Antibody edits against a CBS domain-containing protein

This site on a CBS domain-containing protein mixes acidic and basic side chains with exposed backbone and small nonpolar patches. A binder has to cover the nonpolar surface while offering partners to any polar groups it takes out of water.

Target sequence: MRSIKVRDCMTPQVITIPPTMEVVEAIRILLENDITAVPVVDENGGLVGILSETDCLQGTLMGGYFSQEGSIVGESMTRDVLTVSPYDDIITAYEHFMKAHAFRVPVIEDSALVGMLSPKDVMSAVLEFYETPTTHKAV

Starting antibody Fv: VH: EVTLKESGPALVKPTQTLTLTCTFSGFSGSVSVVPAGWIRQPPGKALEWLANIGVADQKYYNPSLKNRLTISKDTSKNQVVLTMTNMDPVDTATYYCARLSNSYIKVWGQGTMVTVSS VL: DIQMTQSPSSLSASVGDRVTITCLASEDIRNGLAWYQQKPGKAPKLLIYARRKLQSGVPSRFSGSGSGTDYTLTISSLQPEDFATYYCQQYRANSSTFGGGTKVEIK

The two are predicted to dock like this:
């Protein structure tokens, strides 16, 4: 089996949001852009968290719905963010990702956010590997 | 399903400031929740990226055109605005507004031709 | 500032031909590459993003490949509606660069 790297299946160049954004607005961003999690960055572009669909639901149903106050991203986001390198093997990245309870994982190179990796990205790469043998090489 | 419509002057004199607006419409078309950008194409020439604006108002500009470009959103009108100062005949081009996914262009506007001449 | 070198600048082909267009980046763009089709007098339209992912509604005869600095668009069997100009775009970072374009003409 040929080694597949994170850089081969990651989503490069990602949408990011600030921790001061309202969670309801972040929900609209997730839905409108068809993404399940979004990195949260500070004013300098530093990764400070990740906001998932589950985080959004918890922030709106548990924090905002009953209190009638809006929740901000910084209050609902996951702060302990596991990351991967573009050069990691996808098996290692998947094991890491599963340990983080199926979180979408930011891809970091040299302290910079360079992409995101989701289970769907990994599954698409695995499926393509089994369904598109090397006989499809162009010439 | 989003529709983009560029508007602004078709003719601009050298040294003037160009202001273009792009109105987003249709379902899934709120400028507050999608990234947007501007691209131009001189007649018969290649595409040239101008500027992007992210969902959190992050702004990125083509470095060759630095200090001449300003991109902004007007969420009350559901518009993205491009301002380009000190126009010159070489800036004659079709200007396209774009709805981005990350930084690639998912939806292009129809484009508006801007001519810069005395 | 990442330069994109697209080749050839033009080519002539017949319906049914296999067409290959290449883009070379001046540095690793980590598969942050898109391909666009533009017909005369029209806005471009997205064909491929993330080097190989087909946009919804794009025919399967279009495919993308490559990694690192070298990327390729292939049209496996050229159709009459495919005569157009094609552009690549790198979007590795928060800025982007287009290739110079490839005009595909009827032979």
């Amino acid at each position: 089996m040929r080694s597949i790297k994170v850089r081969d299946c990651m989503t490069p160049q990602v949408i990011t949001i600030p921790p001061t954004m309202e969670v309801v607005e972040a929900i609209r961003i997730l839905l409108e852009n068809d993404i399940t999690a979004v990195p949260v960055v500070d004013e300098n572009g530093g990764l400070v968290g990740i906001l998932s669909e589950t985080d959004c639901l918890q922030g709106t149903l548990m924090g905002g719905y009953f209190s009638q106050e809006g929740s901000i991203v910084g209050e609902s986001m996951t702060r302990d963010v596991l990351t991967v390198s573009p050069y990691d093997d996808i098996i290692t990245a998947y094991e890491h990702f599963m340990k983080a309870h199926a979180f979408r994982v930011p891809v970091i190179e040299d302290s910079a956010l360079v992409g995101m990796l989701s289970p769907k990205d990994v599954m698409s790469a695995v499926l393509e590997f089994y369904e598109t043998p090397t006989t499809h090489k162009a010439v | 399903e989003v529709t983009l419509k560029e508007s602004g002057p078709a003719l601009v004199k050298p040294t003037q400031t160009l202001t273009l607006t792009c109105t987003f419409s249709g379902f899934s078309g709120s400028v507050s929740v999608v990234p947007a950008g501007w691209i131009r194409q001189p007649p018969g020439k290649a595409l040239e990226w101008l500027a992007n604006i992210g969902v959190a108002d992050q702004k990125y500009y083509n470095p060759s055109l630095k200090n001449r470009l300003t991109i902004s959103k007007d969420t009350s009108k559901n518009q993205v605005v491009l301002t380009m100062t000190n126009m010159d005949p070489v800036d004659t081009a079709t200007y396209y507004c774009a709805r981005l996914s990350n930084s690639y262009i998912k939806v292009w506007g129809q484009g508006t031709m801007v001519t810069v001449s005395s | 500032d990442i330069q994109m070198t697209q080749s050839p600048s033009s080519l002539s082909a017949s319906v049914g031909d296999r067409v290959t267009i290449t883009c070379l980046a001046s540095e690793d763009i980590r598969n942050g590459l898109a391909w666009y089709q533009q017909k005369p007098g029209k806005a471009p339209k997205l064909l491929i993003y993330a080097r190989r992912k087909l946009q919804s509604g794009v025919p399967s005869r279009f495919s993308g490949s490559g990694s690192g600095t070298d990327y390729t668009l292939t049209i496996s069997s050229l159709q009459p509606e495919d005569f157009a100009t094609y552009y690549c775009q790198q979007y590795r970072a928060n800025s982007s660069t287009f290739g110079g374009g490839t005009k595909v003409e009827i032979k």

All structures and outcomes here are computed rather than measured. H: and L: mark the antibody's heavy and light chains, and target residues have no prefix. Numbering runs sequentially along each chain, not by an antibody scheme. Each step is built on and compared with the reference, the best design so far.

1. What do H:V55L and L:R52Y do to the starting design? They are predicted to diminish binding greatly. In the reference, H:V55 in CDR-H2 rests against I29, and L:R52 in CDR-L2 forms a salt bridge with E128. The variant cannot be placed reliably. Tyrosine lacks the charge for that bridge and leucine may crowd I29, so either edit could be responsible.

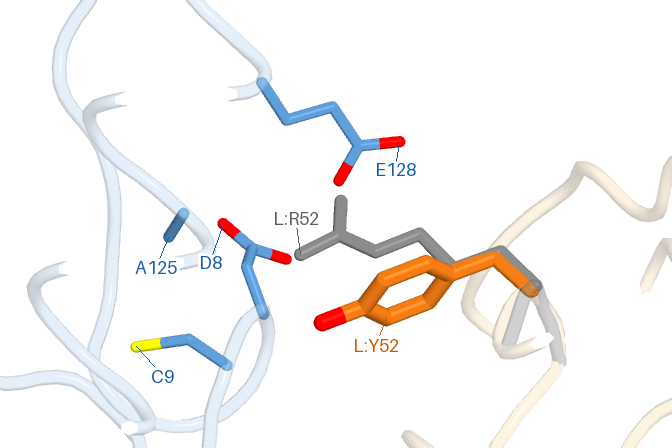
L:R52Y is overlaid on the earlier pose near D8 and E128, with the old side chain gray, the new one orange and target residues blue. In every panel, a dashed line is a polar contact in that particular model; the description keeps to bonds found in a majority of the models.

2. How does H:V33W fare with L:G32H? The pair scores below the reference. H:V33 in CDR-H1 nestles among R28, I29 and E32, its backbone hydrogen bonding to N33, while L:G32 in CDR-L1 grazes P12. The new contacts are uncertain, but one or both rings may need more room than is available.

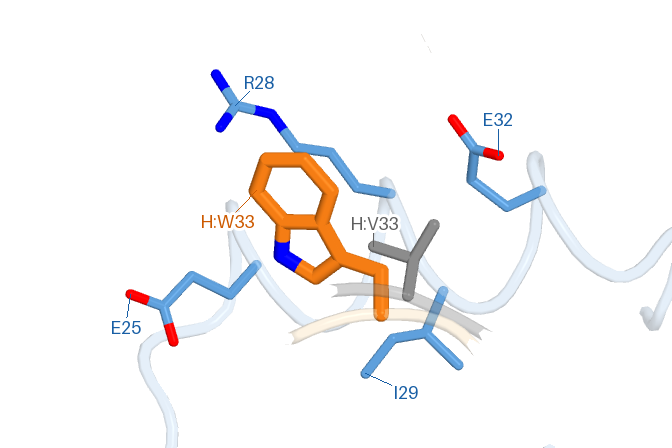
H:V33W is shown with E25, R28, I29 and E32.

3. What follows from L:G32A and L:N94T? Predicted binding is about unchanged, and neither edit is kept. Alanine's methyl group settles against P12, and L:D28 gains a salt bridge with R7. L:N94 in CDR-L3 makes no lasting contact, nor does its replacement. The added contacts bring no evident benefit.

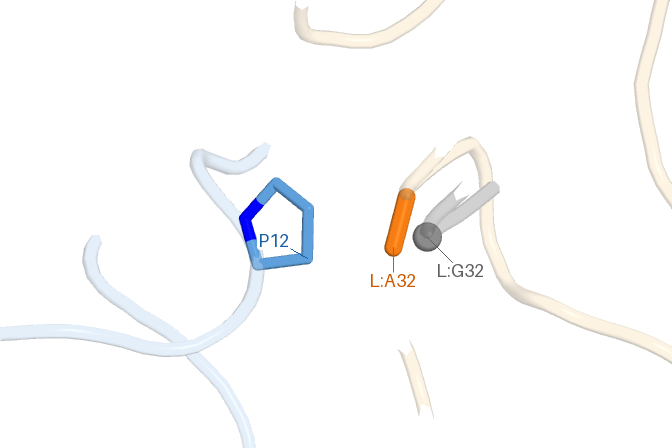
L:G32A is shown beside P12.

4. What happens when H:S30T accompanies H:V55L? The result is a large predicted loss, with no dependable binding geometry. H:S30 has no stable target contact to lose, whereas H:V55 touches I29. Both steps containing H:V55L fare badly, suggesting that this patch prefers the shorter valine, although the edit is never tested alone.

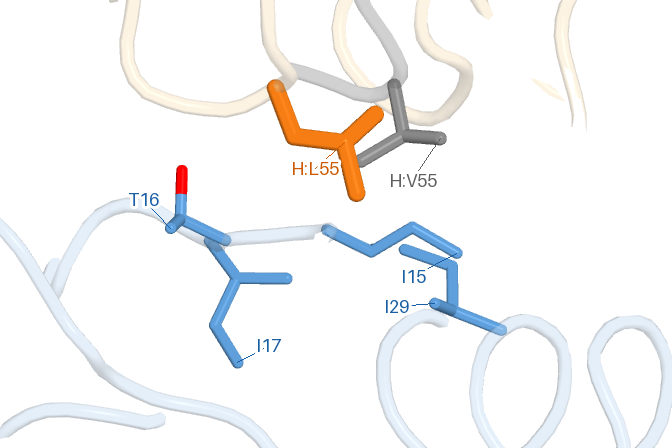
H:V55L is shown with I15, T16, I17 and I29.

5. Where do H:G29A and L:D28S leave the design? It is a poorer predicted binder. In the reference, H:G29 only brushes E32, and L:D28 has no persistent partner. The variant's position is unresolved, and the contacts do not explain the loss. Glycine may permit a loop shape that alanine resists.

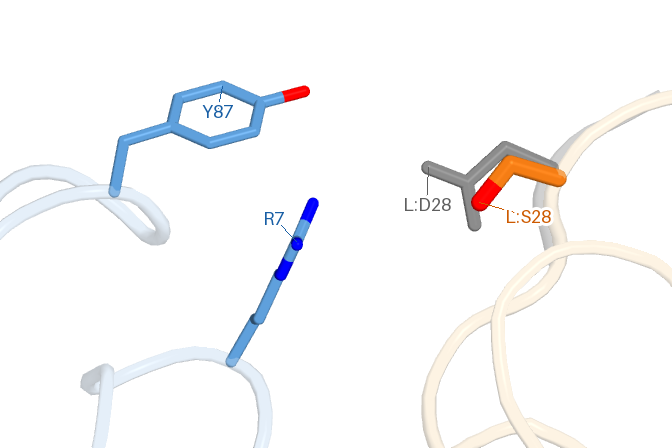
L:D28S is overlaid on the earlier pose near R7 and Y87.

6. How do H:Q58Y and L:R52K compare with the reference? The variant is predicted to bind much more weakly and has no clear placement. H:Q58 normally hydrogen bonds to T16, and a rigid tyrosine may not reproduce that geometry. Lysine keeps the charge of L:R52, but lacks the flat guanidinium group that may help it lie against E128.

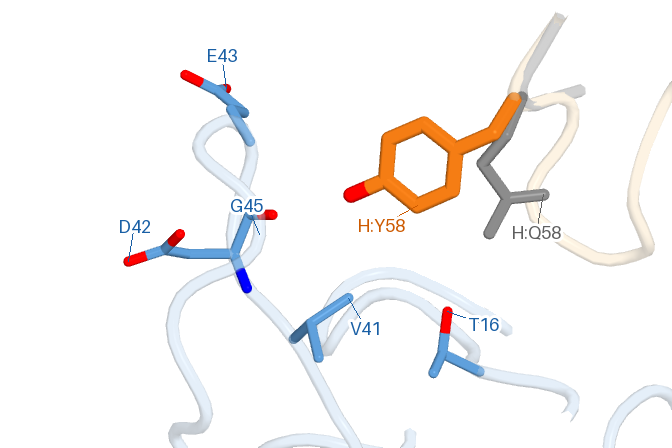
H:Q58Y is overlaid on the earlier pose near T16, V41 and E43.

7. What is the effect of L:N31L with L:R51E? The design scores far below the reference. L:N31 and L:R51 hydrogen bond to the backbone of R7 and D8, respectively. No trustworthy model of the new contacts emerges, but neither replacement side chain normally donates a hydrogen bond, and glutamate may also be repelled by D8.

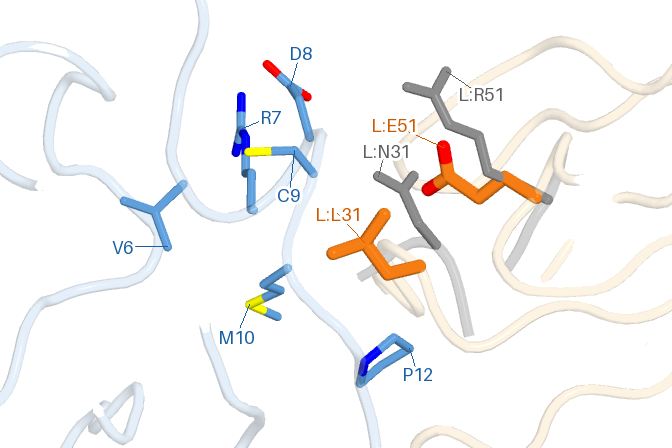
L:N31L and L:R51E are overlaid on the earlier pose near R7, D8 and M10.

8. What comes of H:S30N and H:L100V? They give a predicted loss, so the starting design remains the reference. Neither H:S30 in CDR-H1 nor L100 of the heavy chain's CDR-H3 consistently touches the target, and the variant's fit is uncertain. The contacts offer no explanation.

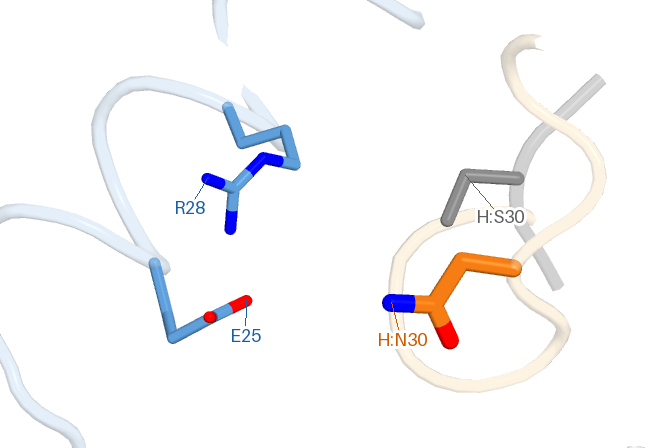
H:S30N is shown with E25 and R28.

9. How does the design respond to H:S103T and L:A93N? It scores about level with the reference, which stays in place. Neither original residue holds a steady contact. Threonine in CDR-H3 now leans on Q13 and asparagine in CDR-L3 skims it, so merely reaching this glutamine seems to add little.

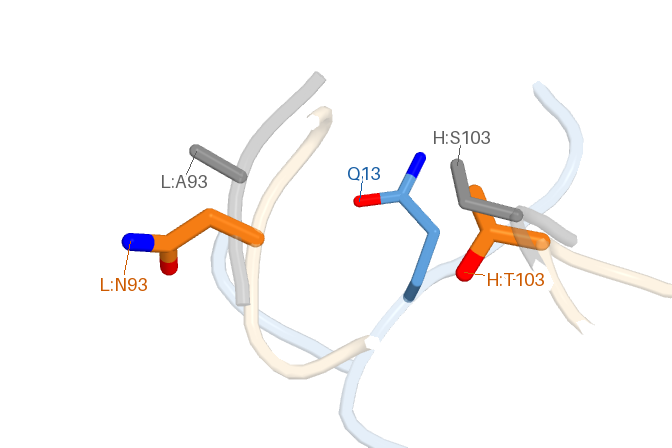
H:S103T and L:A93N are shown beside Q13.

10. What do L:R30W and L:R52N bring? They are predicted to boost binding, and both enter the reference. L:R30 in CDR-L1 touches M10 and forms a salt bridge with E109; tryptophan gives up that bridge and spreads across R7, M10, P86, E109 and V114. L:N52 holds E128 by a hydrogen bond in place of a salt bridge. Elsewhere, H:V34 meets E32, H:R99 gains a salt bridge to E32, and H:S103 hydrogen bonds to Q13, while L:N31 loses its bond to the R7 backbone. Broader packing may outweigh the lost charge pairs, but neither edit can be credited alone.

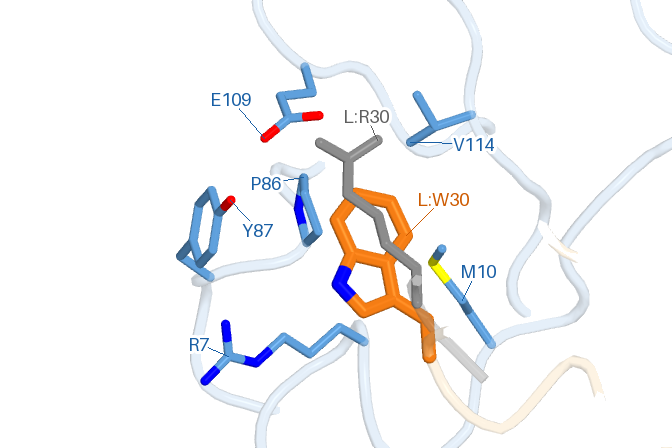
L:R30W is shown with R7, M10, P86, E109 and V114.

11. What results from H:V33Y and H:R99Y? The variant is a far poorer predicted binder, with no settled pose. In the reference, H:R99 engages both the backbone and the carboxylate of E32, which H:V33 also touches. Tyrosine cannot replace the salt bridge, and a ring in place of valine may crowd the helix, as suspected in step 2.

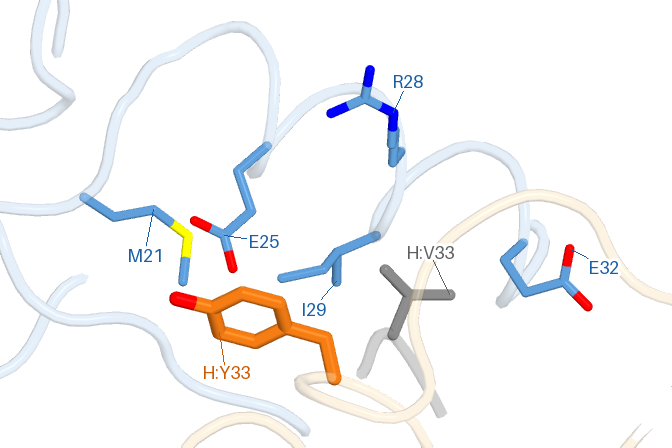
H:V33Y is overlaid on the earlier pose near R28, I29 and E32.

12. How do L:N52R and L:R92Y perform? The design is predicted to bind more tightly and becomes the reference. Where asparagine offers E128 a hydrogen bond, the restored arginine lies against it, renews the salt bridge and hydrogen bonds to S124. L:Y92 keeps its predecessor's backbone hydrogen bond to Q13, and L:W30 loses touch with V114. Charge pairing is a plausible source of the gain, though tyrosine may contribute.

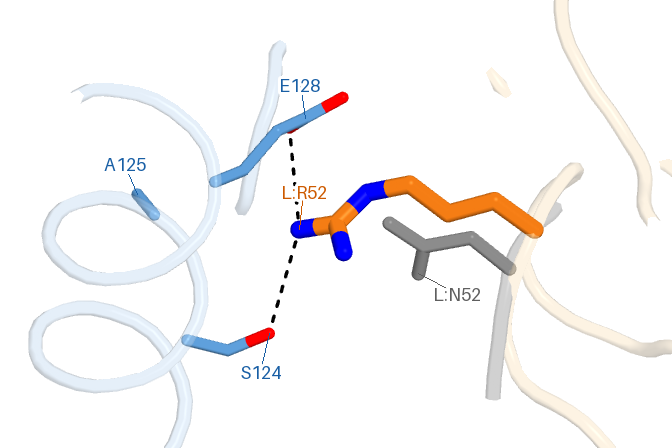
L:N52R is shown with S124, A125 and E128.

13. What changes with H:S32E and H:V33K? A large predicted loss follows, and the complex cannot be modelled with confidence. H:S32 lightly touches E25, so glutamate there may meet a like charge. Lysine could in principle pair with E32, but probably sacrifices valine's compact fit against R28, I29 and E32.

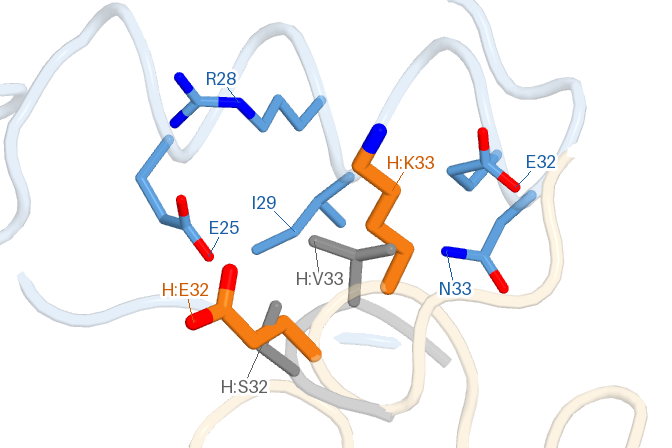
H:V33K and H:S32E are overlaid on the earlier pose near E25, I29 and E32.

14. Where do H:S103G and L:W30G take the design? It scores above the reference, and both edits are kept. H:S103 gives up its hydrogen bond and packing with Q13, which glycine only grazes. L:W30, by now against R7, M10, P86 and Y87, leaves just faint contact with R7 and D8. Nearby, L:D28 now lies against R7 and bonds to it through its own backbone, though it also approaches the like charge of D8. L:N31 loses a bond to the D8 backbone. Glycine may let the loops settle more favorably, but the contacts alone leave the gain unclear.

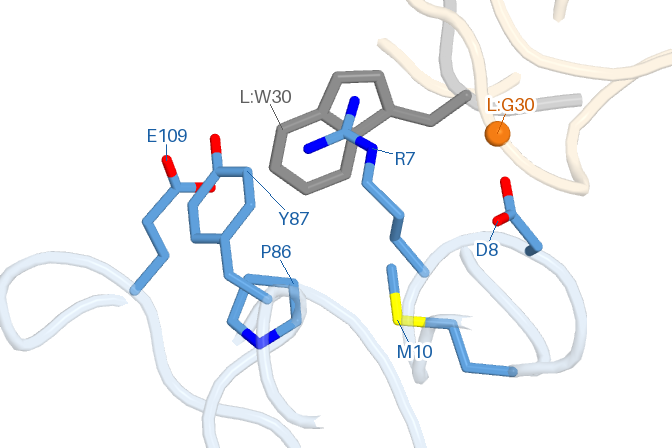
L:W30G is shown with R7, D8, M10, P86 and Y87.

15. What about H:F27Y with L:G30Y? The pair is predicted to diminish binding sharply and is dropped. H:F27's slight contact with E32 fades, while L:Y30 covers R7 and M10. H:R99 regains a salt bridge with E32 and L:N31 its bond to the D8 backbone, but L:D28 loses its packing and backbone bond with R7 and leaves D8. This hints that the L:D28 arrangement matters, although the heavy-chain edit could also be responsible.

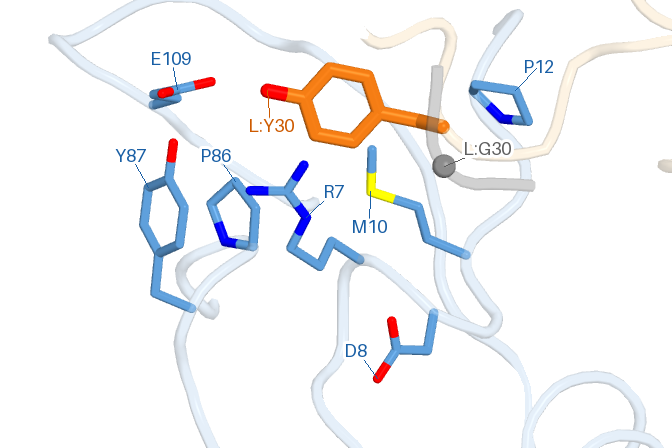
L:G30Y is shown with R7, D8, M10 and P86.

The best design comes from step 14. It carries H:S103G, L:R30G and L:R92Y, has a confidently modelled interface, and is a far better predicted binder than the start.

Final sequence: VH: EVTLKESGPALVKPTQTLTLTCTFSGFSGSVSVVPAGWIRQPPGKALEWLANIGVADQKYYNPSLKNRLTISKDTSKNQVVLTMTNMDPVDTATYYCARLSNGYIKVWGQGTMVTVSS VL: DIQMTQSPSSLSASVGDRVTITCLASEDIGNGLAWYQQKPGKAPKLLIYARRKLQSGVPSRFSGSGSGTDYTLTISSLQPEDFATYYCQQYYANSSTFGGGTKVEIK

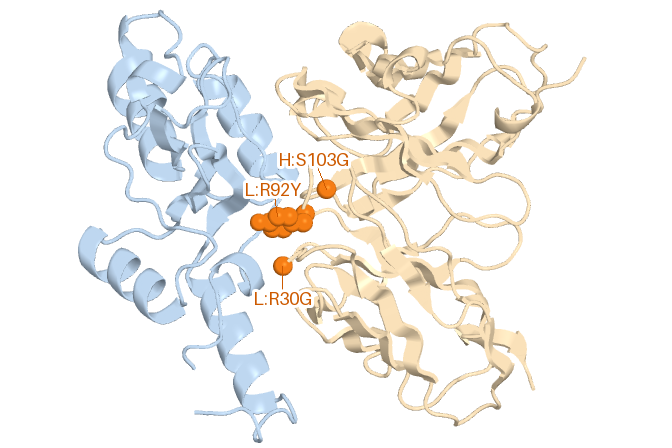
The final complex shows the target in pale blue, the binder in pale orange and the side chains changed from the start as orange spheres.

On the heavy chain, the predictions favor compact nonpolar side chains: H:V33 against R28, I29 and E32, H:V34 against E32, and H:V55 against I15 and I29. Hydrogen bonding partners surround them, with H:Q58 at T16, H:R99 at the E32 backbone and H:N102 at the Q13 backbone.

On the light chain, they favor arginines facing the acidic helix, L:R51 pairing with E128 and L:R52 with E131. Short polar L:D28 and L:N31 hold the stretch from R7 to M10, aromatic L:Y91 and L:Y92 cover P12 and M10, and CDR-L3 hydrogen bonds to Q13. Glycine is favored jointly at L:G30 and H:G103.

With the caution that every edit comes in a pair, the predictions argue against enlarging H:V33 or H:V55, placing acids beside D8 or E25, and removing hydrogen bond donors that reach the target's backbone.